Interviewer: The target is a bacterial tetratricopeptide repeat-containing protein: MDETLTRINEGVQLHHQQGRREAARDLFAQVWEEIGGERGDPLHVCVLAHSMADVQDDVHEELLWDQRALAAADLLTDGRVAQAGVPMSVAALYPSLHLNLGECYRRLGDLDRARECLRQARAGIDALGDDAYGQLIRSGLDRLAQQLG

The starting antibody Fv is: VH: DVQLQESGPSLVKPSQTLSLTCSVTGDSISSDDWSWIRKFPGNRLEYMGYVFILFHIHYNPSLKSRISITRDTSKNQYYLDLNSVTTEDTATYYCANNLPAYWGQGTLVTVSA VL: DIVLTQSPATLSVTPGNSVSLSCRASQSVLKYLHWYQQKSHESPRLLIKAATTRLSGIPSRFSGSGSGTDFTLSINSVETEDFGMYFCQQLFSEYPTFGGGTKLEIK

In silico complex, binder last:
Amino acid sequence: MDETLTRINEGVQLHHQQGRREAARDLFAQVWEEIGGERGDPLHVCVLAHSMADVQDDVHEELLWDQRALAAADLLTDGRVAQAGVPMSVAALYPSLHLNLGECYRRLGDLDRARECLRQARAGIDALGDDAYGQLIRSGLDRLAQQLG
Amino acid sequence: DVQLQESGPSLVKPSQTLSLTCSVTGDSISSDDWSWIRKFPGNRLEYMGYVFILFHIHYNPSLKSRISITRDTSKNQYYLDLNSVTTEDTATYYCANNLPAYWGQGTLVTVSA
Amino acid sequence: DIVLTQSPATLSVTPGNSVSLSCRASQSVLKYLHWYQQKSHESPRLLIKAATTRLSGIPSRFSGSGSGTDFTLSINSVETEDFGMYFCQQLFSEYPTFGGGTKLEIK
């Protein structure tokens, strides 16, 4: 129902269904400008930055967008999330956000920061549900841990 | 109590699009993860894709050029579209949610001329 | 792709006896291995999640064990209602996969 979230979903569909990463990046960039960038609604900024990170070819750009997503989550409230009809707490966003940062730092060779991200994600792991999404994030954290050895 | 029911055609011609609907009762589709899974003749199960909270979508790589999973929260339904079907797509199709812990009854779709 | 190999393909058993069903992963899936039962003309039912955790309502004669690459579903004192297909499934990778199944049949 939220018009901005609907447009972000269109970009996600372009990426995943059609493999059109550049078209998805262009749509996300347009939405980013329209919401006022980092000073936009924290929910829109968080979801958009997370989605934009997924369509980057350069890990440095991916890291930048994931950092923006994390910063936006710090400004987000459970009330705003509920108003948007998203059935999760703000706390439940953090394991995924730290997982993405940790994967970026691992790929960049900064293993100390990657391990810190893993610790941060695991500290918040109880906010995840016992569903497929929660399993996806939990298994992703365990994969990251294995890779960091 | 969550209940899932698949509906759609039981016969589709090759090269057409297979379109199925999952109707959900007892829970909102915006409150959990939803997926499509199919069972081929010979009892092989295959994940087709998941739709997660906040637009996280994971499609089976072998299907990702042909598959679309969408939803309509006002009707509490989600949908499967599989383009350009062949006889190899003949299977029983299930919608499911959670881990998945809840499965629909399944609907047999035959792809035949 | 993580391949799950289930053995045996068919397991014949007299009710009252105990059986073990094997699932082998092509690479470690840690504990992220689930067991499903599907009886004839029914939908799959989740029995065991995370290798060892039995779901509410599942009889205590079902148990799961293993980690990494080798997993076992055990059924103590098989009952006639237990016959059907059993599938393992991994949810460790971003792309989940199922094993080929074991058919548990009478005698």

Where do they meet?

Designer: The heavy chain covers target residues around Val12, His16, His50, Pro87 and Ala132, while the light chain follows the helix from Gln135 to Gln146. H: and L: mark the antibody chains, each numbered sequentially, and unprefixed residues are the target's. Every structure and outcome here is a computed prediction, with no assay behind it.

Interviewer: The first candidate has H:Asp32Asn and H:His58Tyr. In CDR-H1, H:Asp32 sits near Asp131, while H:His58 in CDR-H2 grazes Leu136. Tighter or looser?

Designer: Predicted tighter, so this becomes the working design. H:Asn32 makes a backbone hydrogen bond to Asp131, and H:Tyr58 has no steady contact. Removing a repulsion between two acids may help, though the edits come as a pair.

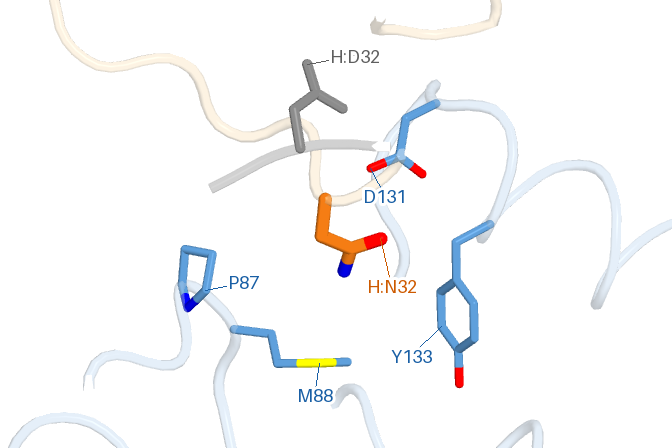
H:Asp32Asn near Asp131 and Tyr133, with the old side chain gray, the new one orange and target residues blue. In every panel, a dashed line is a polar contact in that particular model; the text follows the consensus of the predictions, so the two can differ.

Interviewer: Evaluate H:Ser30Thr with H:Asn32His. H:Ser30 brushes Pro87, and H:Asn32 has that bond to Asp131.

Designer: Predicted affinity decreases. H:Thr30 packs against Pro87, but H:His32 only skims Pro87 and Asp131. The lost hydrogen bond may outweigh the added packing.

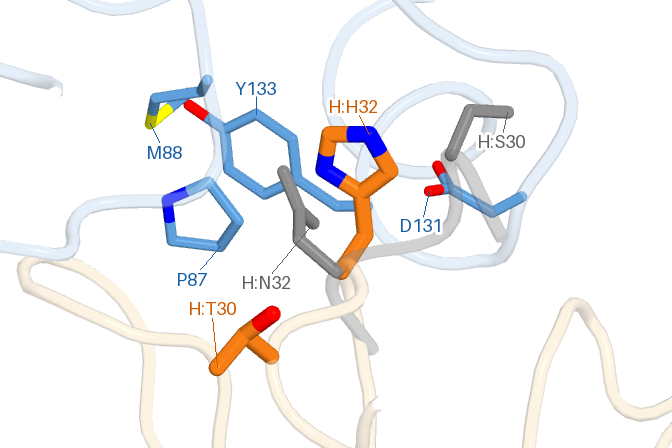
H:Asn32His and H:Ser30Thr near Pro87 and Asp131.

Interviewer: In CDR-L3, L:Phe92 rests on Arg143 and makes backbone hydrogen bonds to it and Ser139, while L:Glu94 grazes Leu136. Should L:Phe92Lys with L:Glu94Tyr leave binding intact?

Designer: It is predicted to change it, much for the worse. No reliable pose emerges, so any reason is tentative, but lysine would put a positive charge beside Arg143 where a ring used to lie.

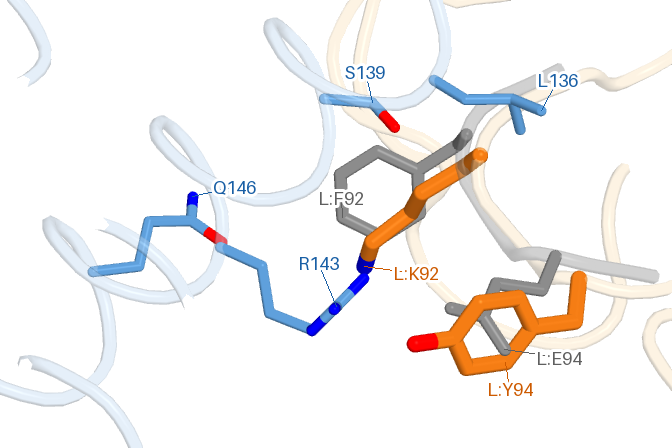
L:Phe92Lys and L:Glu94Tyr near Leu136, Ser139 and Arg143.

Interviewer: H:Asp33, near Asp131, packs against Ala132 and hydrogen-bonds to its backbone. Does H:Asp33Glu, with L:Phe92Leu at the Arg143 contact, make a weaker binder?

Designer: Yes, weaker in the model. H:Glu33 loses the hydrogen bond, perhaps through its extra length. L:Leu92 touches Ser139 but gives up its bond there and the packing on Arg143. Either edit could be responsible.

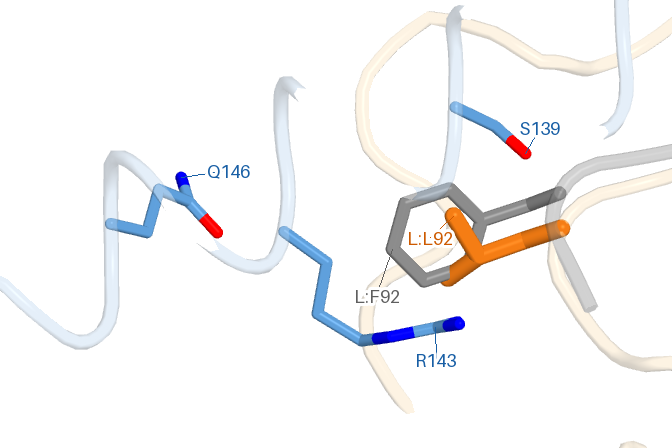
L:Phe92Leu beside Ser139 and Arg143.

Interviewer: H:Ser31 now touches Asp131, and H:Leu99 in CDR-H3 touches Asp131 and Gln135. How would H:Ser31Phe with H:Leu99Glu change the interaction?

Designer: Probably very little, by the prediction, so the working design stays. H:Phe31 just reaches Pro87, and H:Glu99 keeps Asp131 but sits near the like-charged Asp130. A new bond from L:Tyr32 to the Ser139 backbone may offset small losses.

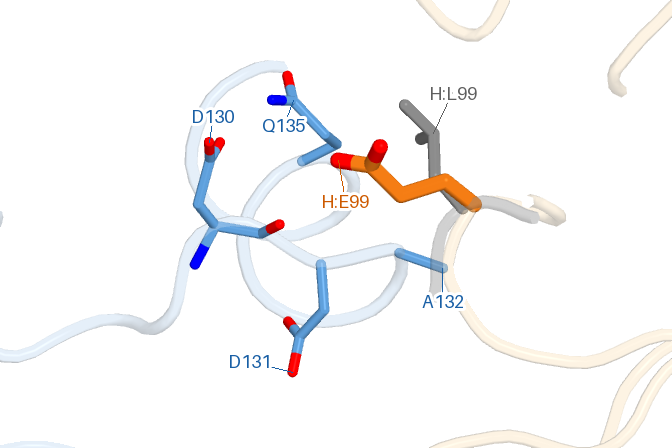
H:Leu99Glu near Asp130, Asp131 and Gln135.

Interviewer: Take H:Ser31Arg, at that Asp131 contact, with H:Ile57Leu. H:Ile57 lies against Val12 and His16, with a backbone hydrogen bond to His16. Tighter or looser?

Designer: Looser, as modelled. H:Arg31 settles on Pro87 and forms no salt bridge. H:Leu57 keeps the packing but loses the bond, so isoleucine's branching may help position the backbone.

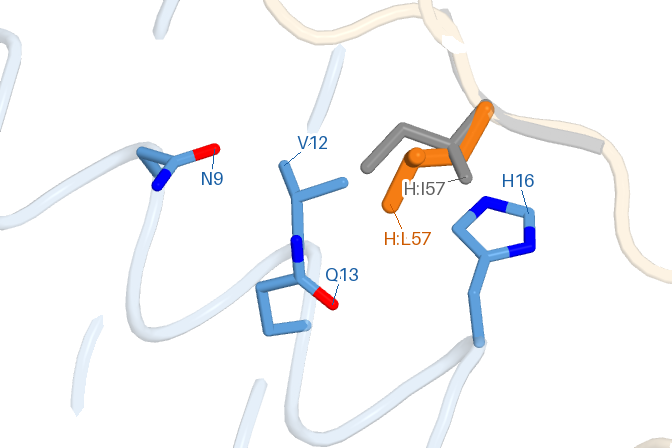
H:Ile57Leu beside Val12 and His16.

Interviewer: What is the effect of H:Ser31His with H:Phe55Asn? Besides the serine's Asp131 contact, this involves a CDR-H2 ring touching Met1, Leu5, Ile8, Asn9, Val12 and Val47.

Designer: Computed affinity decreases. H:His31 moves to Pro87, and H:Asn55 retains only Asn9 and Val12. A small polar side chain probably covers this largely hydrophobic patch poorly.

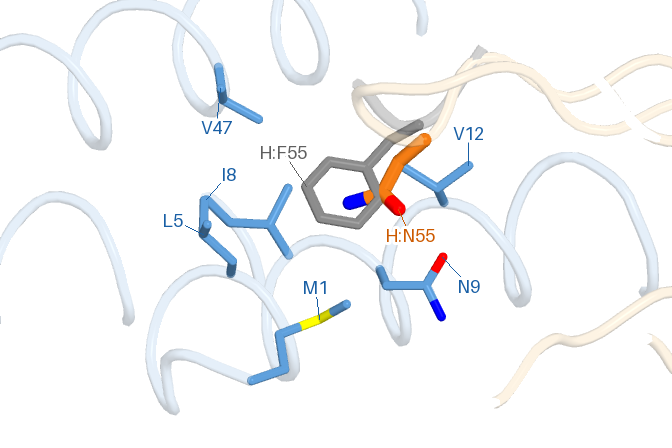
H:Phe55Asn near Leu5, Ile8, Asn9, Val12 and Val47.

Interviewer: Next, H:Phe55Glu on that patch, with H:Tyr59His. H:Tyr59 hydrogen-bonds to Gln13 and packs against His16 and Gln17. Is binding left intact?

Designer: It is expected to change for the worse. H:Glu55 touches only Asn9, and the shorter H:His59 keeps its packing but misses Gln13. A charge among hydrophobic residues and a lost bond are both plausible costs.

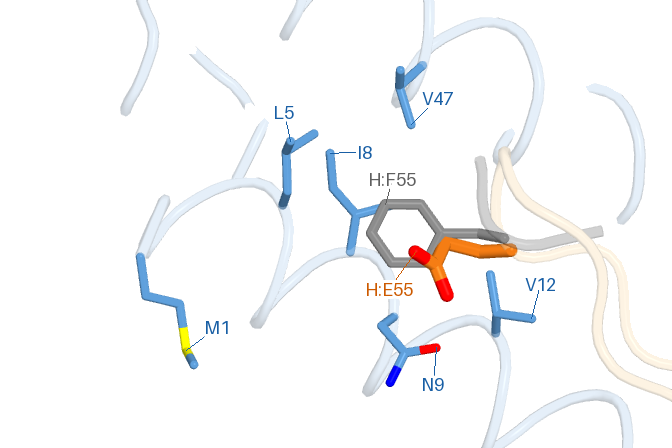
H:Phe55Glu near Leu5, Asn9, Val12 and Val47.

Interviewer: In CDR-L1, L:Tyr32 lies along Gln135, Arg138, Ser139 and Asp142, hydrogen-bonding to Asp142 and the Arg138 backbone. Does L:Tyr32Asp, with H:Phe55Thr on the hydrophobic patch, weaken binding?

Designer: Yes, it is predicted to be far weaker, with no trustworthy pose. Two well-connected rings go at once, and the aspartate would likely repel Asp142, though that remains inference.

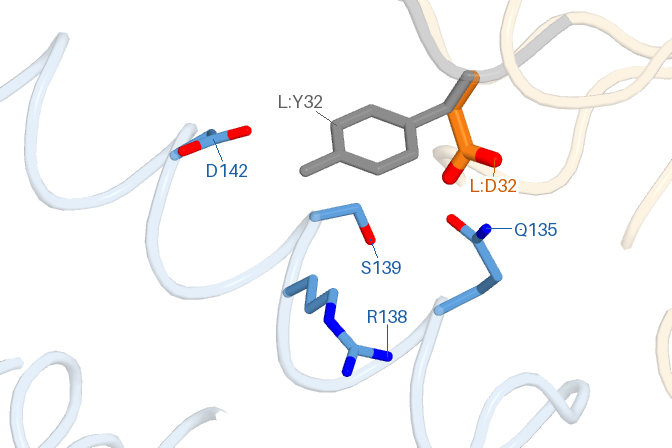
L:Tyr32Asp laid onto the working design's pose, near Arg138, Ser139 and Asp142.

Interviewer: L:Leu30 contacts Asp142 and Gln146, and L:Leu91 contacts Ala132 and Gln135. How would L:Leu30Arg with L:Leu91Thr change things?

Designer: They would greatly weaken predicted binding. L:Arg30 hardly reaches Asp142 despite its opposite charge. L:Thr91 makes a backbone bond to Ser139 but loses the leucine's packing. Nonpolar contact seems to matter at one or both positions.

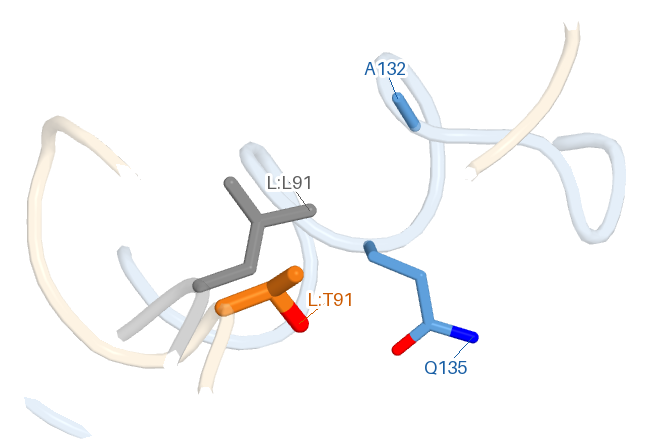
L:Leu91Thr beside Ala132 and Gln135.

Interviewer: Consider H:Asn32Gly and L:Leu91Asp, replacing the residues that bond to Asp131 and pack on Ala132 and Gln135. Tighter or looser?

Designer: Predicted looser. H:Gly32 only grazes Asp131, L:Asp91 keeps just Gln135, and H:Phe52 slips off Ala132 and Leu136. The packing around Ala132 appears to loosen.

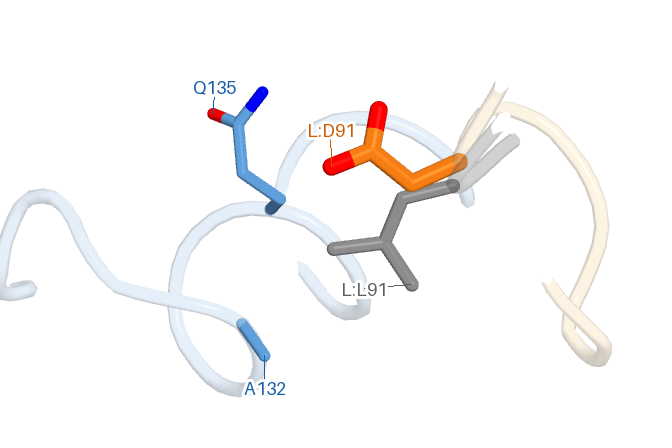
L:Leu91Asp beside Ala132 and Gln135.

Interviewer: Evaluate H:Asp33Leu with H:Tyr50Ala. The aspartate bonds to the Ala132 backbone near Asp131, and the tyrosine now brushes Leu136.

Designer: Modelled affinity decreases. H:Leu33 touches Ala132 without the bond, H:Ala50 has no steady contact, and H:Phe52 again loses Ala132 and Leu136. The aspartate's bond may be worth its nearby like charge, or the tyrosine may support H:Phe52.

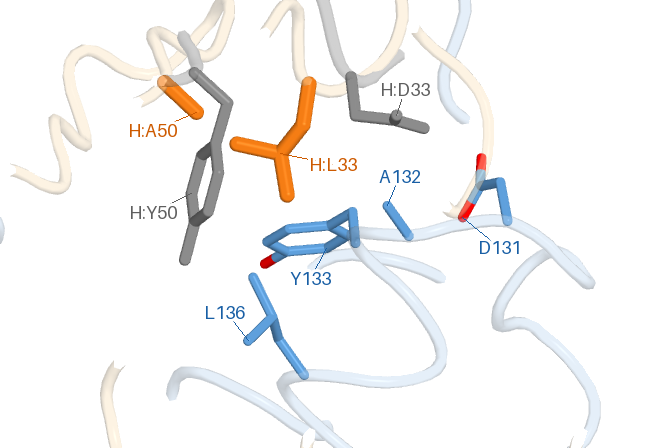
H:Asp33Leu and H:Tyr50Ala near Asp131, Ala132 and Leu136.

Interviewer: H:His56 hydrogen-bonds to His50 and packs against it and Tyr133, while L:Lys31 skims Asp142. Should H:His56Asp with L:Lys31Ser leave binding intact?

Designer: The prediction is a change for the better, giving a new working design. H:Asp56 keeps the His50 bond but approaches Asp54, and L:Ser31 has no steady contact, so the edited residues don't explain the gain. New bonds from L:Tyr32 to the Ser139 backbone and from L:His34 to Gln135 may contribute.

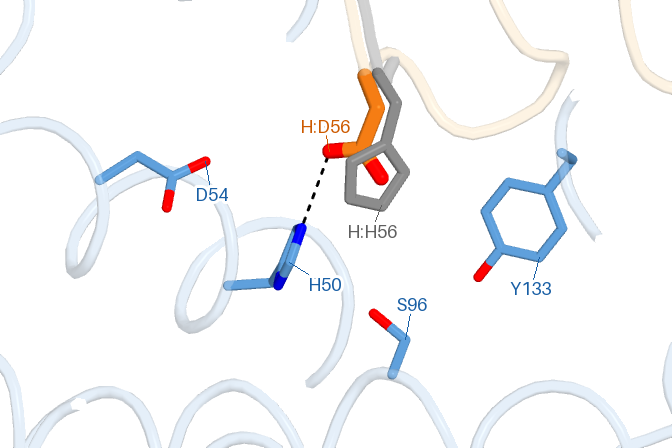
H:His56Asp near His50, Asp54 and Tyr133.

Interviewer: Does H:Ile57Asn with L:Phe92Leu make a weaker binder? The isoleucine holds Val12 and His16, and the phenylalanine holds Ser139 and Arg143.

Designer: Yes, far weaker by prediction. H:Asn57 loses Val12 and the His16 bond, while L:Leu92 again loses the Ser139 bond and Arg143 packing. Weakening two separate parts of the interface may explain the size of the drop.

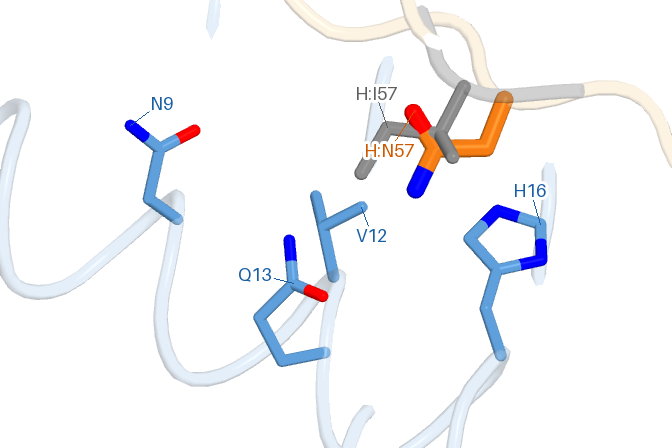
H:Ile57Asn beside Val12 and His16.

Interviewer: How would L:Phe92Trp, at that same contact, and L:Ser93Asp change the interaction? L:Ser93 lightly touches Leu136 and Arg143.

Designer: They would strengthen it in the model, and both join the working design. L:Trp92 keeps both backbone bonds and spreads over Ser139, Asp142, Arg143 and Gln146, while L:Asp93 stays peripheral. The broader ring is the likelier cause, though it isn't isolated.

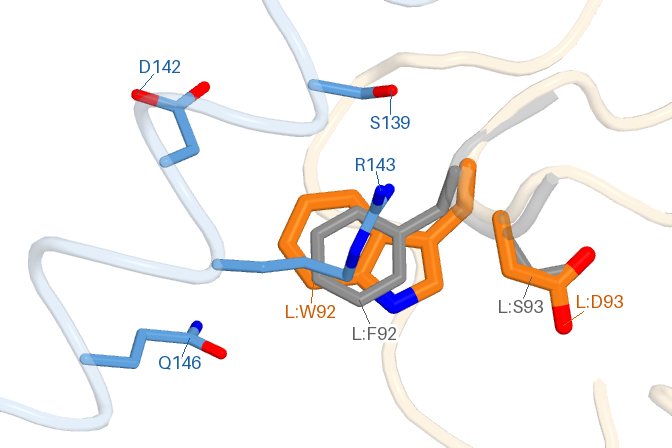
L:Phe92Trp and L:Ser93Asp near Ser139, Asp142, Arg143 and Gln146.

Interviewer: H:Phe52 packs against Ala132, Tyr133 and Leu136, and L:Glu94 grazes Leu136. With H:Phe52Thr and L:Glu94Pro, tighter or looser?

Designer: Computed to be looser. H:Thr52 keeps only Tyr133, and L:Pro94 just brushes Leu136 and Arg143. Threonine is probably too small to span the three residues.

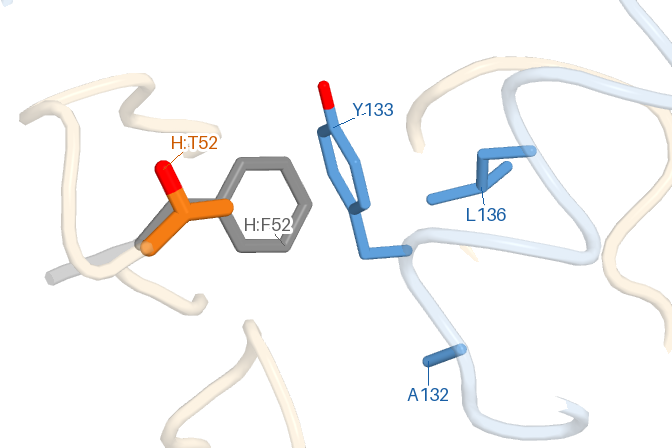
H:Phe52Thr near Ala132, Tyr133 and Leu136.

Interviewer: Evaluate H:Phe52Thr, removing that same ring, with H:Phe55Trp. H:Phe55 now lies against His50 and Leu93.

Designer: Predicted affinity decreases sharply. H:Thr52 again keeps only Tyr133, and H:Trp55 shifts to Met1, Leu5 and Asn9. The steeper drop suggests tryptophan fits poorly, although the previous candidate also differed at L:94.

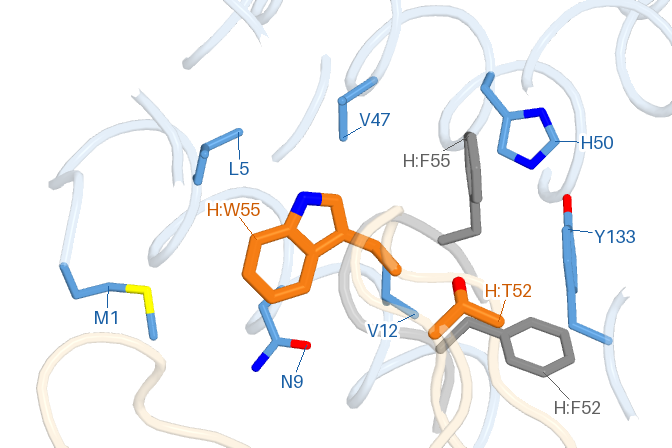
H:Phe55Trp and H:Phe52Thr near Leu5, Asn9, His50 and Tyr133.

Interviewer: Which design is best overall?

Designer: The one carrying H:Asp32Asn, H:His56Asp, H:His58Tyr, L:Lys31Ser, L:Phe92Trp and L:Ser93Asp. It is predicted to bind far better than the start, with a confidently modelled interface.

Its sequence is: VH: DVQLQESGPSLVKPSQTLSLTCSVTGDSISSNDWSWIRKFPGNRLEYMGYVFILFDIYYNPSLKSRISITRDTSKNQYYLDLNSVTTEDTATYYCANNLPAYWGQGTLVTVSA VL: DIVLTQSPATLSVTPGNSVSLSCRASQSVLSYLHWYQQKSHESPRLLIKAATTRLSGIPSRFSGSGSGTDFTLSINSVETEDFGMYFCQQLWDEYPTFGGGTKLEIK

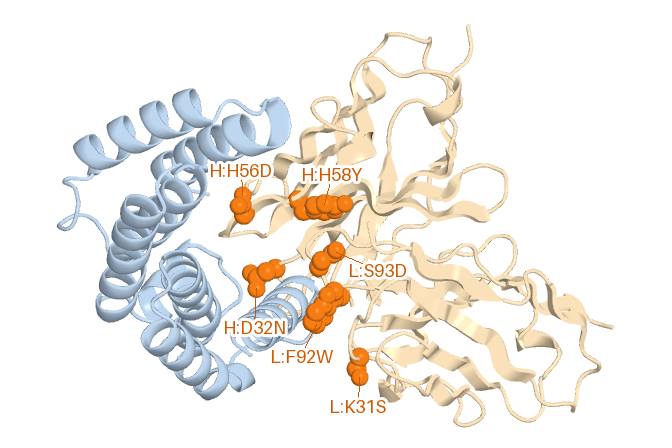
The whole final complex, with the target pale blue, the binder pale orange and side chains that differ from the start as orange spheres.

Interviewer: What does this target want from a binder?

Designer: The predictions favor rings along the Ser139 helix: tryptophan at L:92 over Arg143, and tyrosine at L:32 bonding to Asp142, supported by leucines at L:30 and L:91. On the heavy chain they favor phenylalanine at H:52 across Ala132, Tyr133 and Leu136, phenylalanine at H:55, isoleucine at H:57 against Val12 and His16, and tyrosine at H:59 reaching Gln13. Near Asp131, they favor neutral asparagine at H:32 and a short aspartate at H:33 that bonds to the Ala132 backbone.

They disfavor shrinking those rings, putting polar or charged side chains at the hydrophobic contacts, and losing the backbone hydrogen bonds. Charge alone is a poor guide, as is size, since tryptophan appears to suit L:92 but not H:55. Because the edits come in pairs, each single-position preference remains an inference.